# Interface replacements in an antibody Fv modelled against a cupredoxin domain

The target was a cupredoxin domain-containing protein from a Polyangiaceae bacterium: MRSTALGYLLLLAGCSDASTTQPPLPAGAVELKITVDEQGYHPAEARAPAGKPVRLVFTRTTDEGCGQQLVVPNQQIRRDLPLKEPVAVDIAMPSSGKVTFTCGMDMYQGAVVVQ

The starting binder was an antibody Fv: VH: QVQLQQSGAELVKPGASVKLSCKASGYTFTSPFMYWVKQRPGQGLEWIGEIDTDDGIANFNEKFKSKATLTVDKSSSTAYMQLSSLTSEDSAVYYCTRADGGIYWGQGTLVTVSA VL: DIQMTQSPASLSVSVGETVTITCRASENINNELAWYQQKQGKSPQLLVYAAKNLGDGVPSRFSGSGSGTQYSLKINSLQSEDFGSYYCQHFYFTPMTFGGGTKLEIK

Backbone model:
């Protein structure tokens, strides 16, 4: 605690680090966790309220298969999924229907369905 | 099992246009994209472009952006490619291809541009 | 655009030999690479997806390897039905370009 005042200034000077790696979670957003292995997405289907922002958090658990890239075609999202590192992907839910997501070579498919 | 059935061979004059079709069936998975590929006799494969079959938005290889137009008719599960201002350089076999739990190719359509 | 440089352009080999075909990408494609076989007069058919995963029904004498910008297709103990042309293709972002191809001929 000897550098508490300096430590706070130094920690606050580094406070930009807390938010530089991902955007703030939108107000009212639903967070959904999905793991990816050689069998595909788990869960492959999730549900979320119409019109809400949704944060999908993908964790790739194997270097086997097609899981190295995530695609949300109708929202023009392509993201690399590093092994064992969670990746947040924010999507917008439509008023009805679903949002489809796939791997880069479309060997795995999943969806978020409107409740 | 996805099946892609392409339209028959075309013999056309320089300067004309041609519209090729690709009908998809065998709905085991959903995939939004249909891809198109050109192969000249004795030559390699060229990626022409893709169309999102849900919203009809297309992306092209810059080489083909002014040559090809991609459309889709969702009610018939048919994708189309129109080639315009045909020259001898457009004489080729044209494939449609789709990734949907595998990578599937149509049988190809031969286009011959002859004076 | 990402350019795919495939080598060799052709090979003349005997049944039973082991063959290696390579593709180099002009930038990292994060294993978003497929290998295809095309027999004369036929459509291409998938051999390998995501750099190292065999397609359904593909014989185990085929294998894919590599990462980053360097990728290989290996055919162990080549069979008579393996002669034809081979192509790589990347799926990293558009345009999803192909390698120039490798024609595999019987010696």

In the starting model, the light chain covered target residues D63, G65, Q68, Q69 and D80, while the heavy chain reached target P73. Both chains converged on the target's G104–M107 loop, where the acidic D106 lies between two methionines.

Binder residues are marked heavy or light and numbered sequentially along each chain; all other residues belong to the target. Each mutant was built on the running best. All structures and binding effects were computed, and none is an experimental observation.

## 1. Heavy D54E/light E32V

Predicted affinity went up with heavy D54E/light E32V, and this mutant became the running best. In CDR-L1, valine gave up the glutamate's hydrogen bond to target Q68 but kept its packing against Q68, Q69 and G104 and added M105. A small nonpolar side chain plausibly suited this methionine-flanked surface better than a charge. Heavy position 54, in CDR-H2, made no lasting contact in either form, although neither replacement was tested alone.

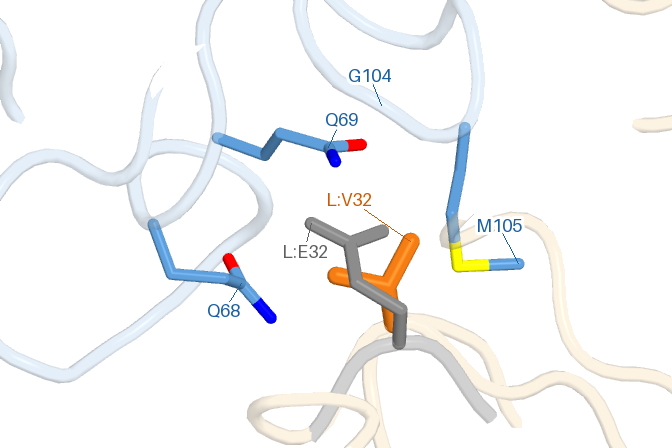
Light E32V is shown with the old side chain in gray, the new one in orange, and target Q68, Q69, G104 and M105 in blue. These views use one predicted model apiece and draw its polar contacts as dashes; the text goes by what most predictions agree on, which may be fewer bonds.

## 2. Light Y92R

Modelled binding deteriorated after light Y92R, so tyrosine stayed. This CDR-L3 residue had rested against target Q69 and D80 and hydrogen-bonded to D80. Arginine kept the backbone hydrogen bond to Q69 and formed a salt bridge with D80, but the charge pair apparently did not repay the lost ring packing.

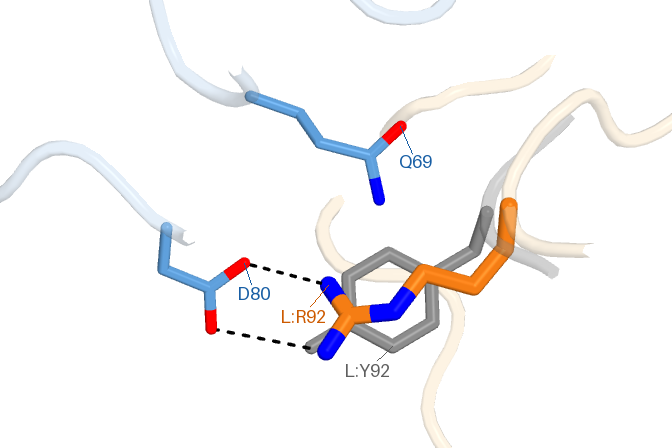
Light Y92R is shown with target Q69 and D80.

## 3. Light L33W

The light L33W mutant was predicted to underperform the running best by a wide margin and was dropped. Both side chains at this CDR-L1 position only grazed target M105, and light N53 ceased to pack against G65. These small changes did not explain so large a loss; the bulky indole may have disturbed the loop's support.

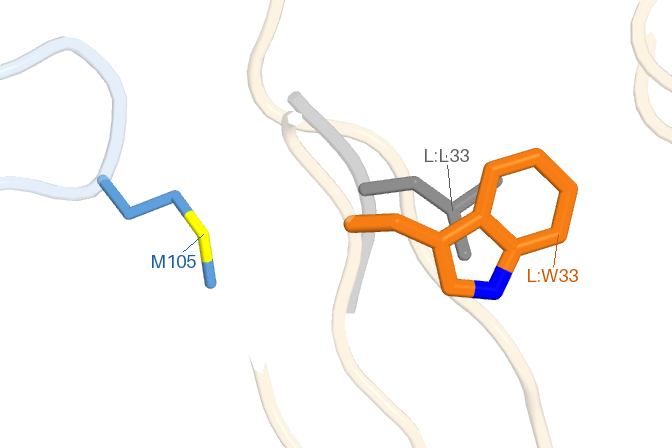
Light L33W is shown beside target M105.

## 4. Heavy I103E

With heavy I103E, computed affinity went down, and isoleucine was retained. It had packed from CDR-H3 against target M107, whereas glutamate found no stable partner. Heavy G101 gained a main-chain hydrogen bond with M105, but light Y49 and light N53 lost their packing on G65. A carboxylate was probably a poor match for a methionine-rich loop that already carried an aspartate.

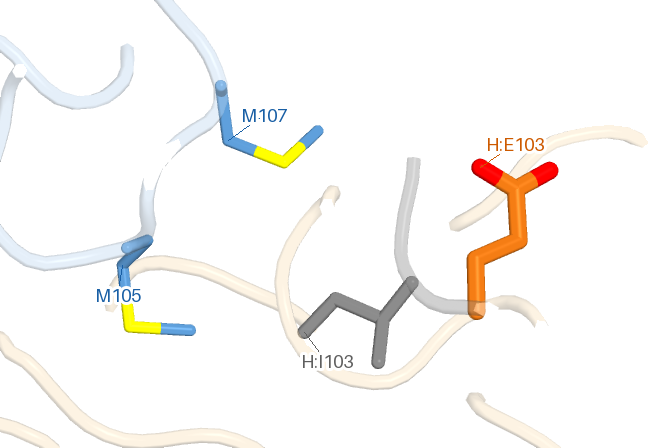
Heavy I103E is shown with target M105 and M107.

## 5. Heavy G101K/G102N

Predicted binding improved after heavy G101K/G102N, and both replacements were carried forward. The first of these CDR-H3 glycines had brushed target D106, M107 and Q109, and the second only M107. Both new residues merely skimmed M107, and light V32 lost its packing on Q69, so the contacts left the gain unexplained.

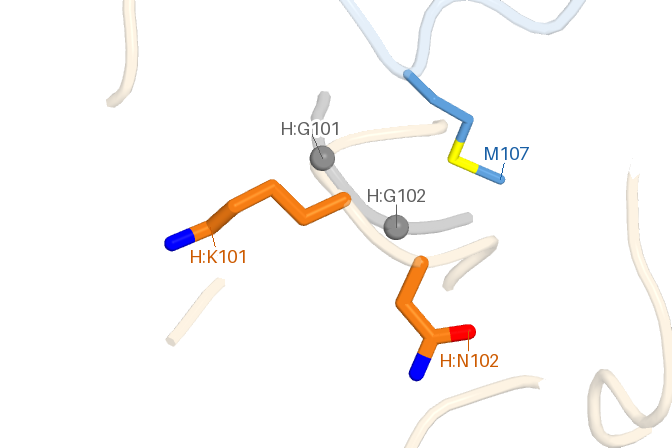
Heavy G101K/G102N is shown beside target M107.

## 6. Heavy D52Q/light Y92W

The binder with heavy D52Q/light Y92W underperformed the running best in the model and was set aside. Heavy position 52, in CDR-H2, stayed at the fringe of target P73 and N74. Tryptophan lay against Q69 and R78 but lost the tyrosine's D80 contacts and backbone bond to Q69, while light N30 released Q68 and D80. New backbone bonds from CDR-H3 to M107 and Q109 evidently did not compensate, though the two replacements were not separated.

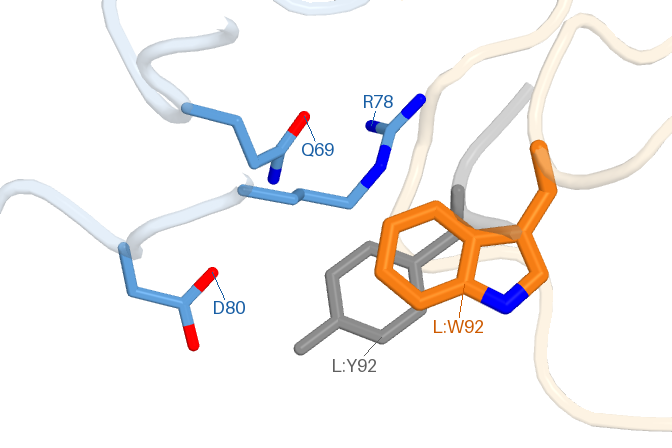
Light Y92W is shown with target Q69, R78 and D80.

## 7. Light Y49V/Y92E

Light Y49V/Y92E sent predicted affinity sharply down, and neither replacement was kept. Valine at the framework position still met target M105 and M107 but no longer reached G65. Glutamate exchanged the tyrosine's contacts with Q69 and D80 for a salt bridge to R78, and light N30 lost its bond to the Q68 backbone. Placing an acid near D80 was a likely liability, but either replacement could have contributed.

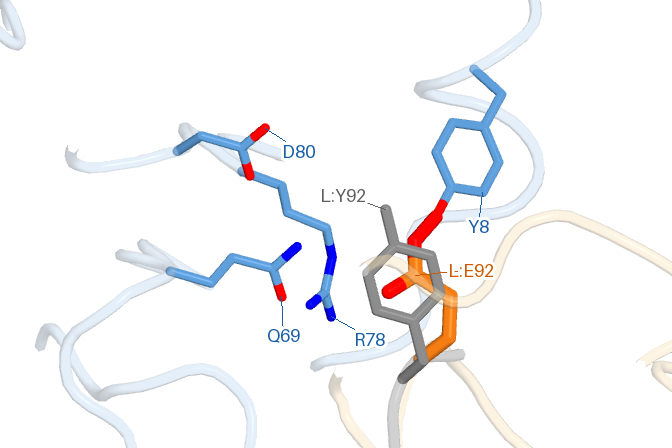
Light Y92E is shown with target residues including Q69, R78 and D80.

## 8. Light F91K

Computed binding improved after light F91K, which joined the running best. Like the phenylalanine, this CDR-L3 lysine packed against target M105, presumably through its methylene groups, and it added a backbone hydrogen bond to R78. Light V32 gained packing on Q69 and M105, and heavy Y35 on D106, while heavy I103 withdrew from M107 and light Y49 from M105. The lysine formed no salt bridge, so the benefit may have come from a resettling of the interface.

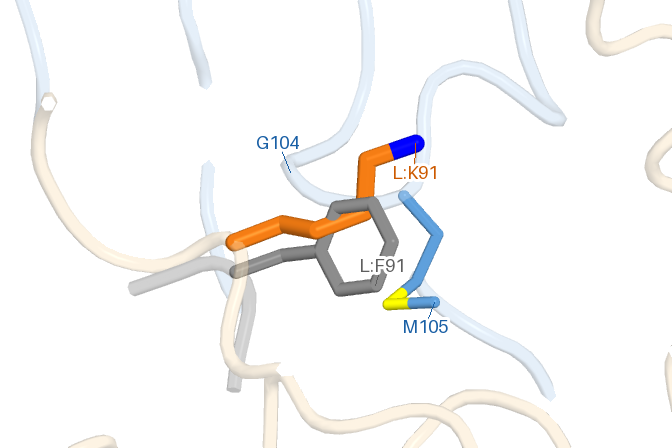
Light F91K is shown with target G104 and M105.

## 9. Light Y92T

The light Y92T mutant was predicted to bind less well than the running best and was discarded. Threonine preserved the backbone hydrogen bonds to target Q69 and R78, but lost the packing against Q69 and D80 and the hydrogen bond to D80. This suggested that the phenolic side chain mattered in its own right.

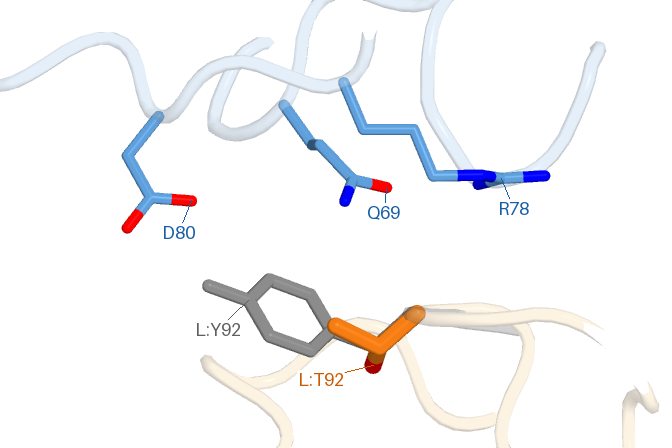
Light Y92T is shown with target Q69, R78 and D80.

## 10. Light Y92D

With light Y92D, modelled affinity fell steeply, and tyrosine again stayed. Aspartate formed a salt bridge with target R78 at the expense of the Q69 and D80 contacts. The binder shifted on the target, losing hydrogen bonds from light N30 to Q68 and from heavy D55 to N74. As with glutamate, repulsion from D80 may have compounded the loss of the ring.

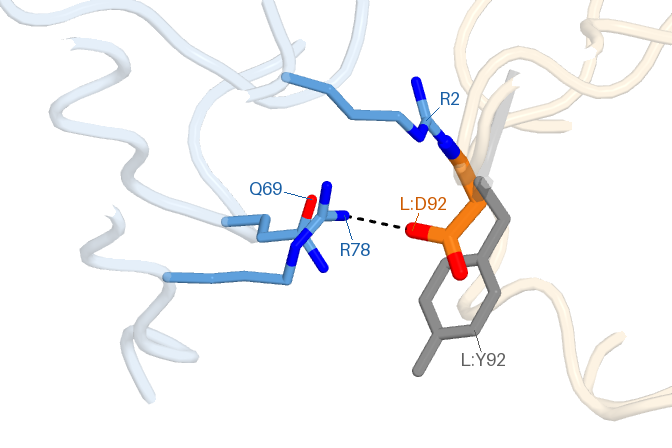
Light Y92D is shown with target R2, Q69 and R78, with the earlier binder superimposed on the new pose.

## 11. Heavy Y35F

Predicted binding remained comparable after heavy Y35F, leaving the running best unchanged. Removing the hydroxyl from this CDR-H1 residue eliminated a hydrogen bond to target D106 and left only a glancing contact, while heavy F33 gained packing on T102. The bond seemed either to contribute little or to be readily offset.

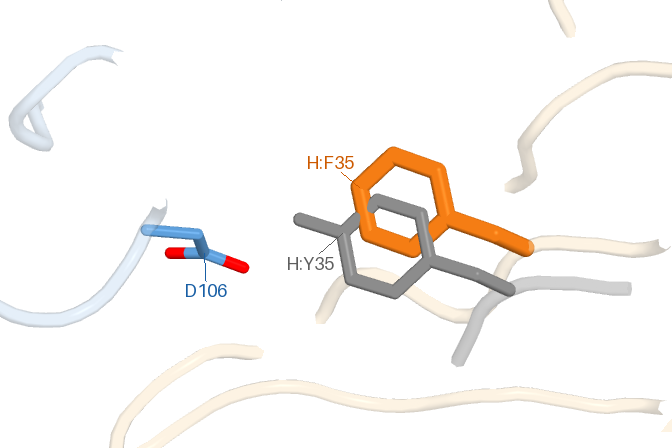
Heavy Y35F is shown beside target D106.

## 12. Heavy E54Q/I57N

The binder with heavy E54Q/I57N matched the running best in computed binding and was not adopted. By this stage heavy E54 formed a salt bridge with target K98, whereas glutamine only brushed K98 and T100. Heavy position 57, also in CDR-H2, had no persistent contact before or after, and light K91 lost its backbone bond to R78. The salt bridge appeared dispensable, as charge pairs exposed to water often are.

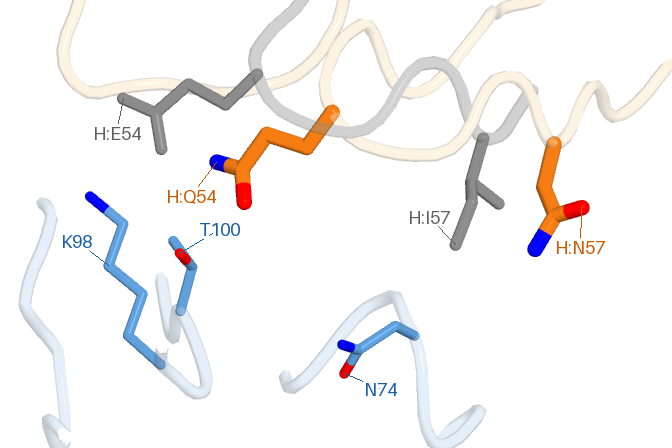
Heavy E54Q/I57N is shown with target N74, K98 and T100.

## 13. Heavy N102G

Predicted affinity was flat for the reversion heavy N102G, and asparagine was kept. Either residue made only marginal contact with target M107. This hinted that heavy G101K accounted for the gain in mutant 5, although the background had since changed.

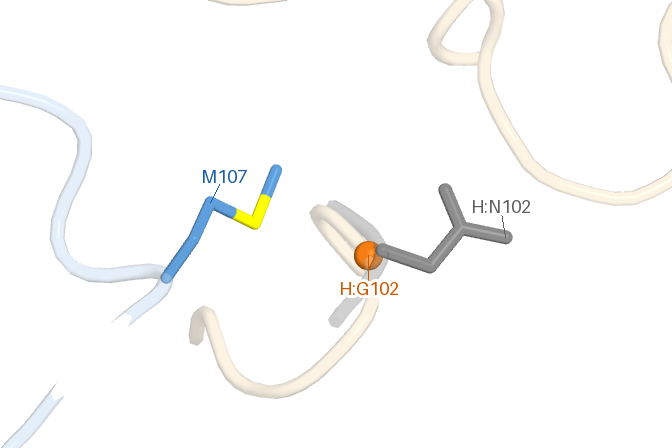
Heavy N102G is shown beside target M107.

## 14. Light N30R/L33Y

Modelled binding deteriorated after light N30R/L33Y, and this CDR-L1 pair was dropped. Asparagine had hydrogen-bonded to both the target Q68 backbone and D80; arginine packed and formed a salt bridge with D80 alone. Tyrosine, like leucine, scarcely reached M105. Losses elsewhere included the packing of light Y49 on G65. Either the broken link to Q68 or the extra bulk at light position 33 could have been responsible.

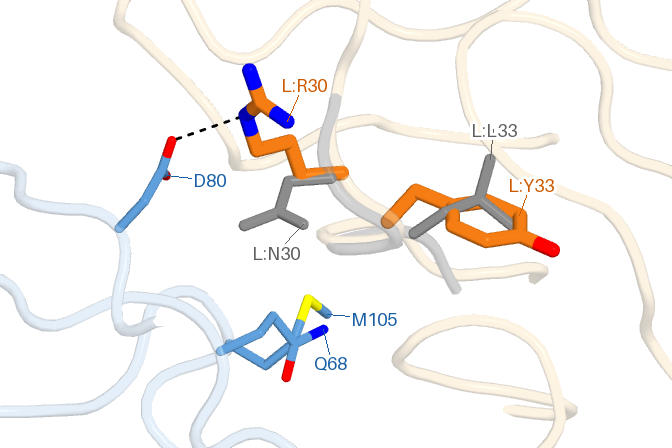
Light N30R/L33Y is shown with target Q68, D80 and M105.

## 15. Light V32N

The light V32N mutant fell short of the running best in predicted binding, so valine remained. Asparagine hydrogen-bonded to target Q68 and packed against it, but gave up Q69, G104 and M105. Light A50 also lost its packing on C66, and light K91 its bond to R78. Together with mutant 1, this suggested that broad nonpolar contact was worth more here than a polar bond to Q68.

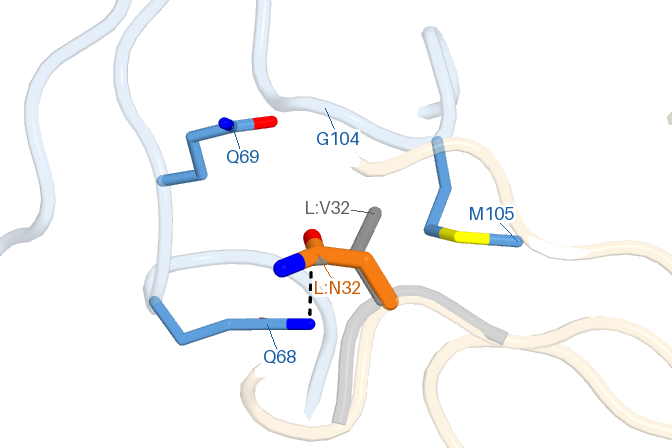
Light V32N is shown with target Q68, Q69, G104 and M105.

## 16. Heavy A99R/light N30Y

Computed affinity dropped markedly with heavy A99R/light N30Y, and the pair was rejected. In CDR-H3, arginine lay against target D106 as alanine had, without forming a salt bridge. Tyrosine lost the asparagine's hydrogen bonds to Q68 and D80, while light A50 left C66 and light K52 left D63. The result was consistent with a need for a compact polar residue at light position 30, but crowding by the arginine could not be excluded.

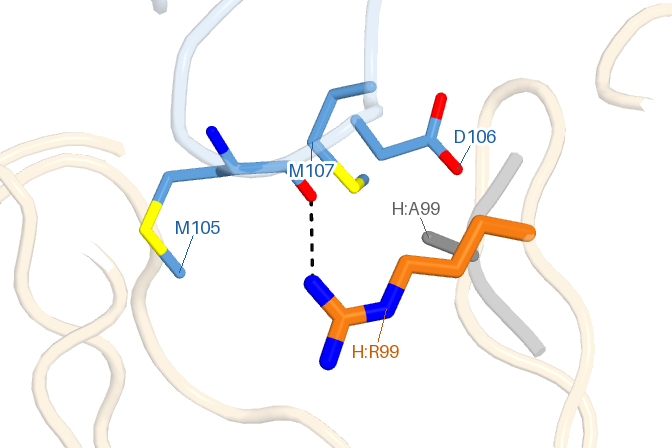
Heavy A99R is shown with target M105, D106 and M107.

## 17. Heavy A99T

After heavy A99T, binding was predicted to remain comparable, and alanine was retained. Threonine extended the packing from target D106 to M107, and heavy I103 regained M107. Against this, heavy Y35 lost its packing on D106, light Y49 its packing on G65, and light K52 its salt bridge with D63. The gains and losses may have roughly cancelled.

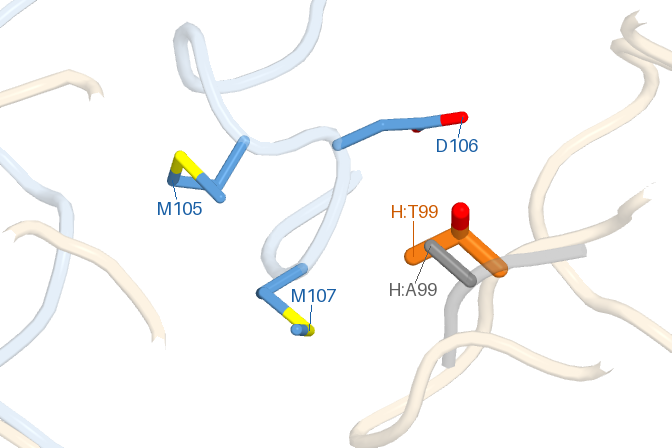
Heavy A99T is shown with target M105, D106 and M107.

## 18. Light Y49Q

The binder with light Y49Q matched the running best in the model and was not carried forward. Glutamine kept the tyrosine's contact with target M107 but not with G65 or C66, and CDR-L2 let go of D63 and G65. New heavy-chain contacts with N74, Q76 and T102 possibly made up the difference.

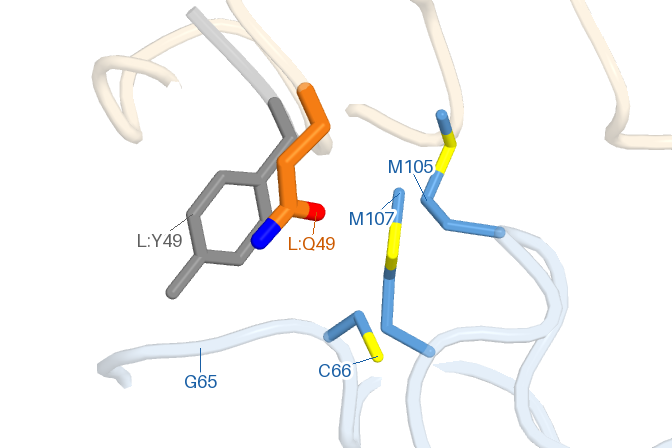
Light Y49Q is shown with target G65, C66, M105 and M107.

## Final design and target preferences

The best design overall was mutant 8: VH: QVQLQQSGAELVKPGASVKLSCKASGYTFTSPFMYWVKQRPGQGLEWIGEIDTEDGIANFNEKFKSKATLTVDKSSSTAYMQLSSLTSEDSAVYYCTRADKNIYWGQGTLVTVSA VL: DIQMTQSPASLSVSVGETVTITCRASENINNVLAWYQQKQGKSPQLLVYAAKNLGDGVPSRFSGSGSGTQYSLKINSLQSEDFGSYYCQHKYFTPMTFGGGTKLEIK

It carried heavy D54E/G101K/G102N and light E32V/F91K. It was predicted to bind far better than the starting Fv, and its interface was modelled with confidence.

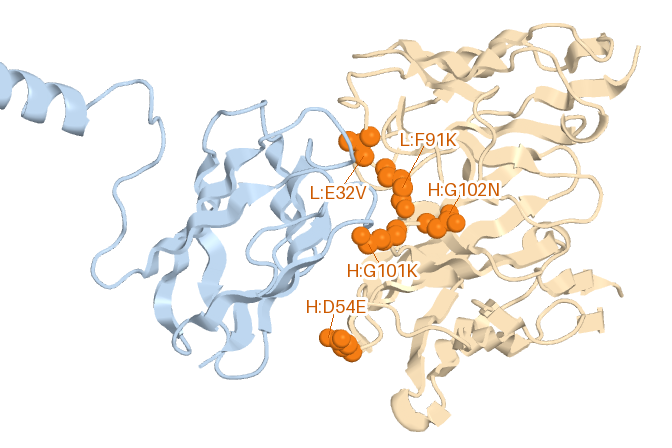
The final complex is shown with the target in pale blue, the binder in pale orange, and side chains that differ from the start as orange spheres.

The predictions favored a light chain fitted closely to target Q68, Q69, R78, D80 and M105. Tyrosine was preferred at light 92, where it alone combined packing on Q69 with a hydrogen bond to D80. Light 32 favored a small nonpolar side chain, and light 91 favored lysine over phenylalanine. The asparagine at light 30, linking Q68 and D80, appeared worth keeping, although it was only replaced in double mutants. In the heavy chain, the predictions favored isoleucine over an acid at 103 and, tentatively, lysine at 101. They tolerated the moderate changes made at heavy 35, 54, 57, 99 and 102, as well as glutamine at light 49.

The choices to avoid, according to the models, were acids at light 92 or heavy 103, large aromatics at light 33, and polar side chains at light 32. Around target Q68, Q69 and D80, exchanging close packing for a new salt bridge or hydrogen bond repeatedly accompanied weaker predicted binding.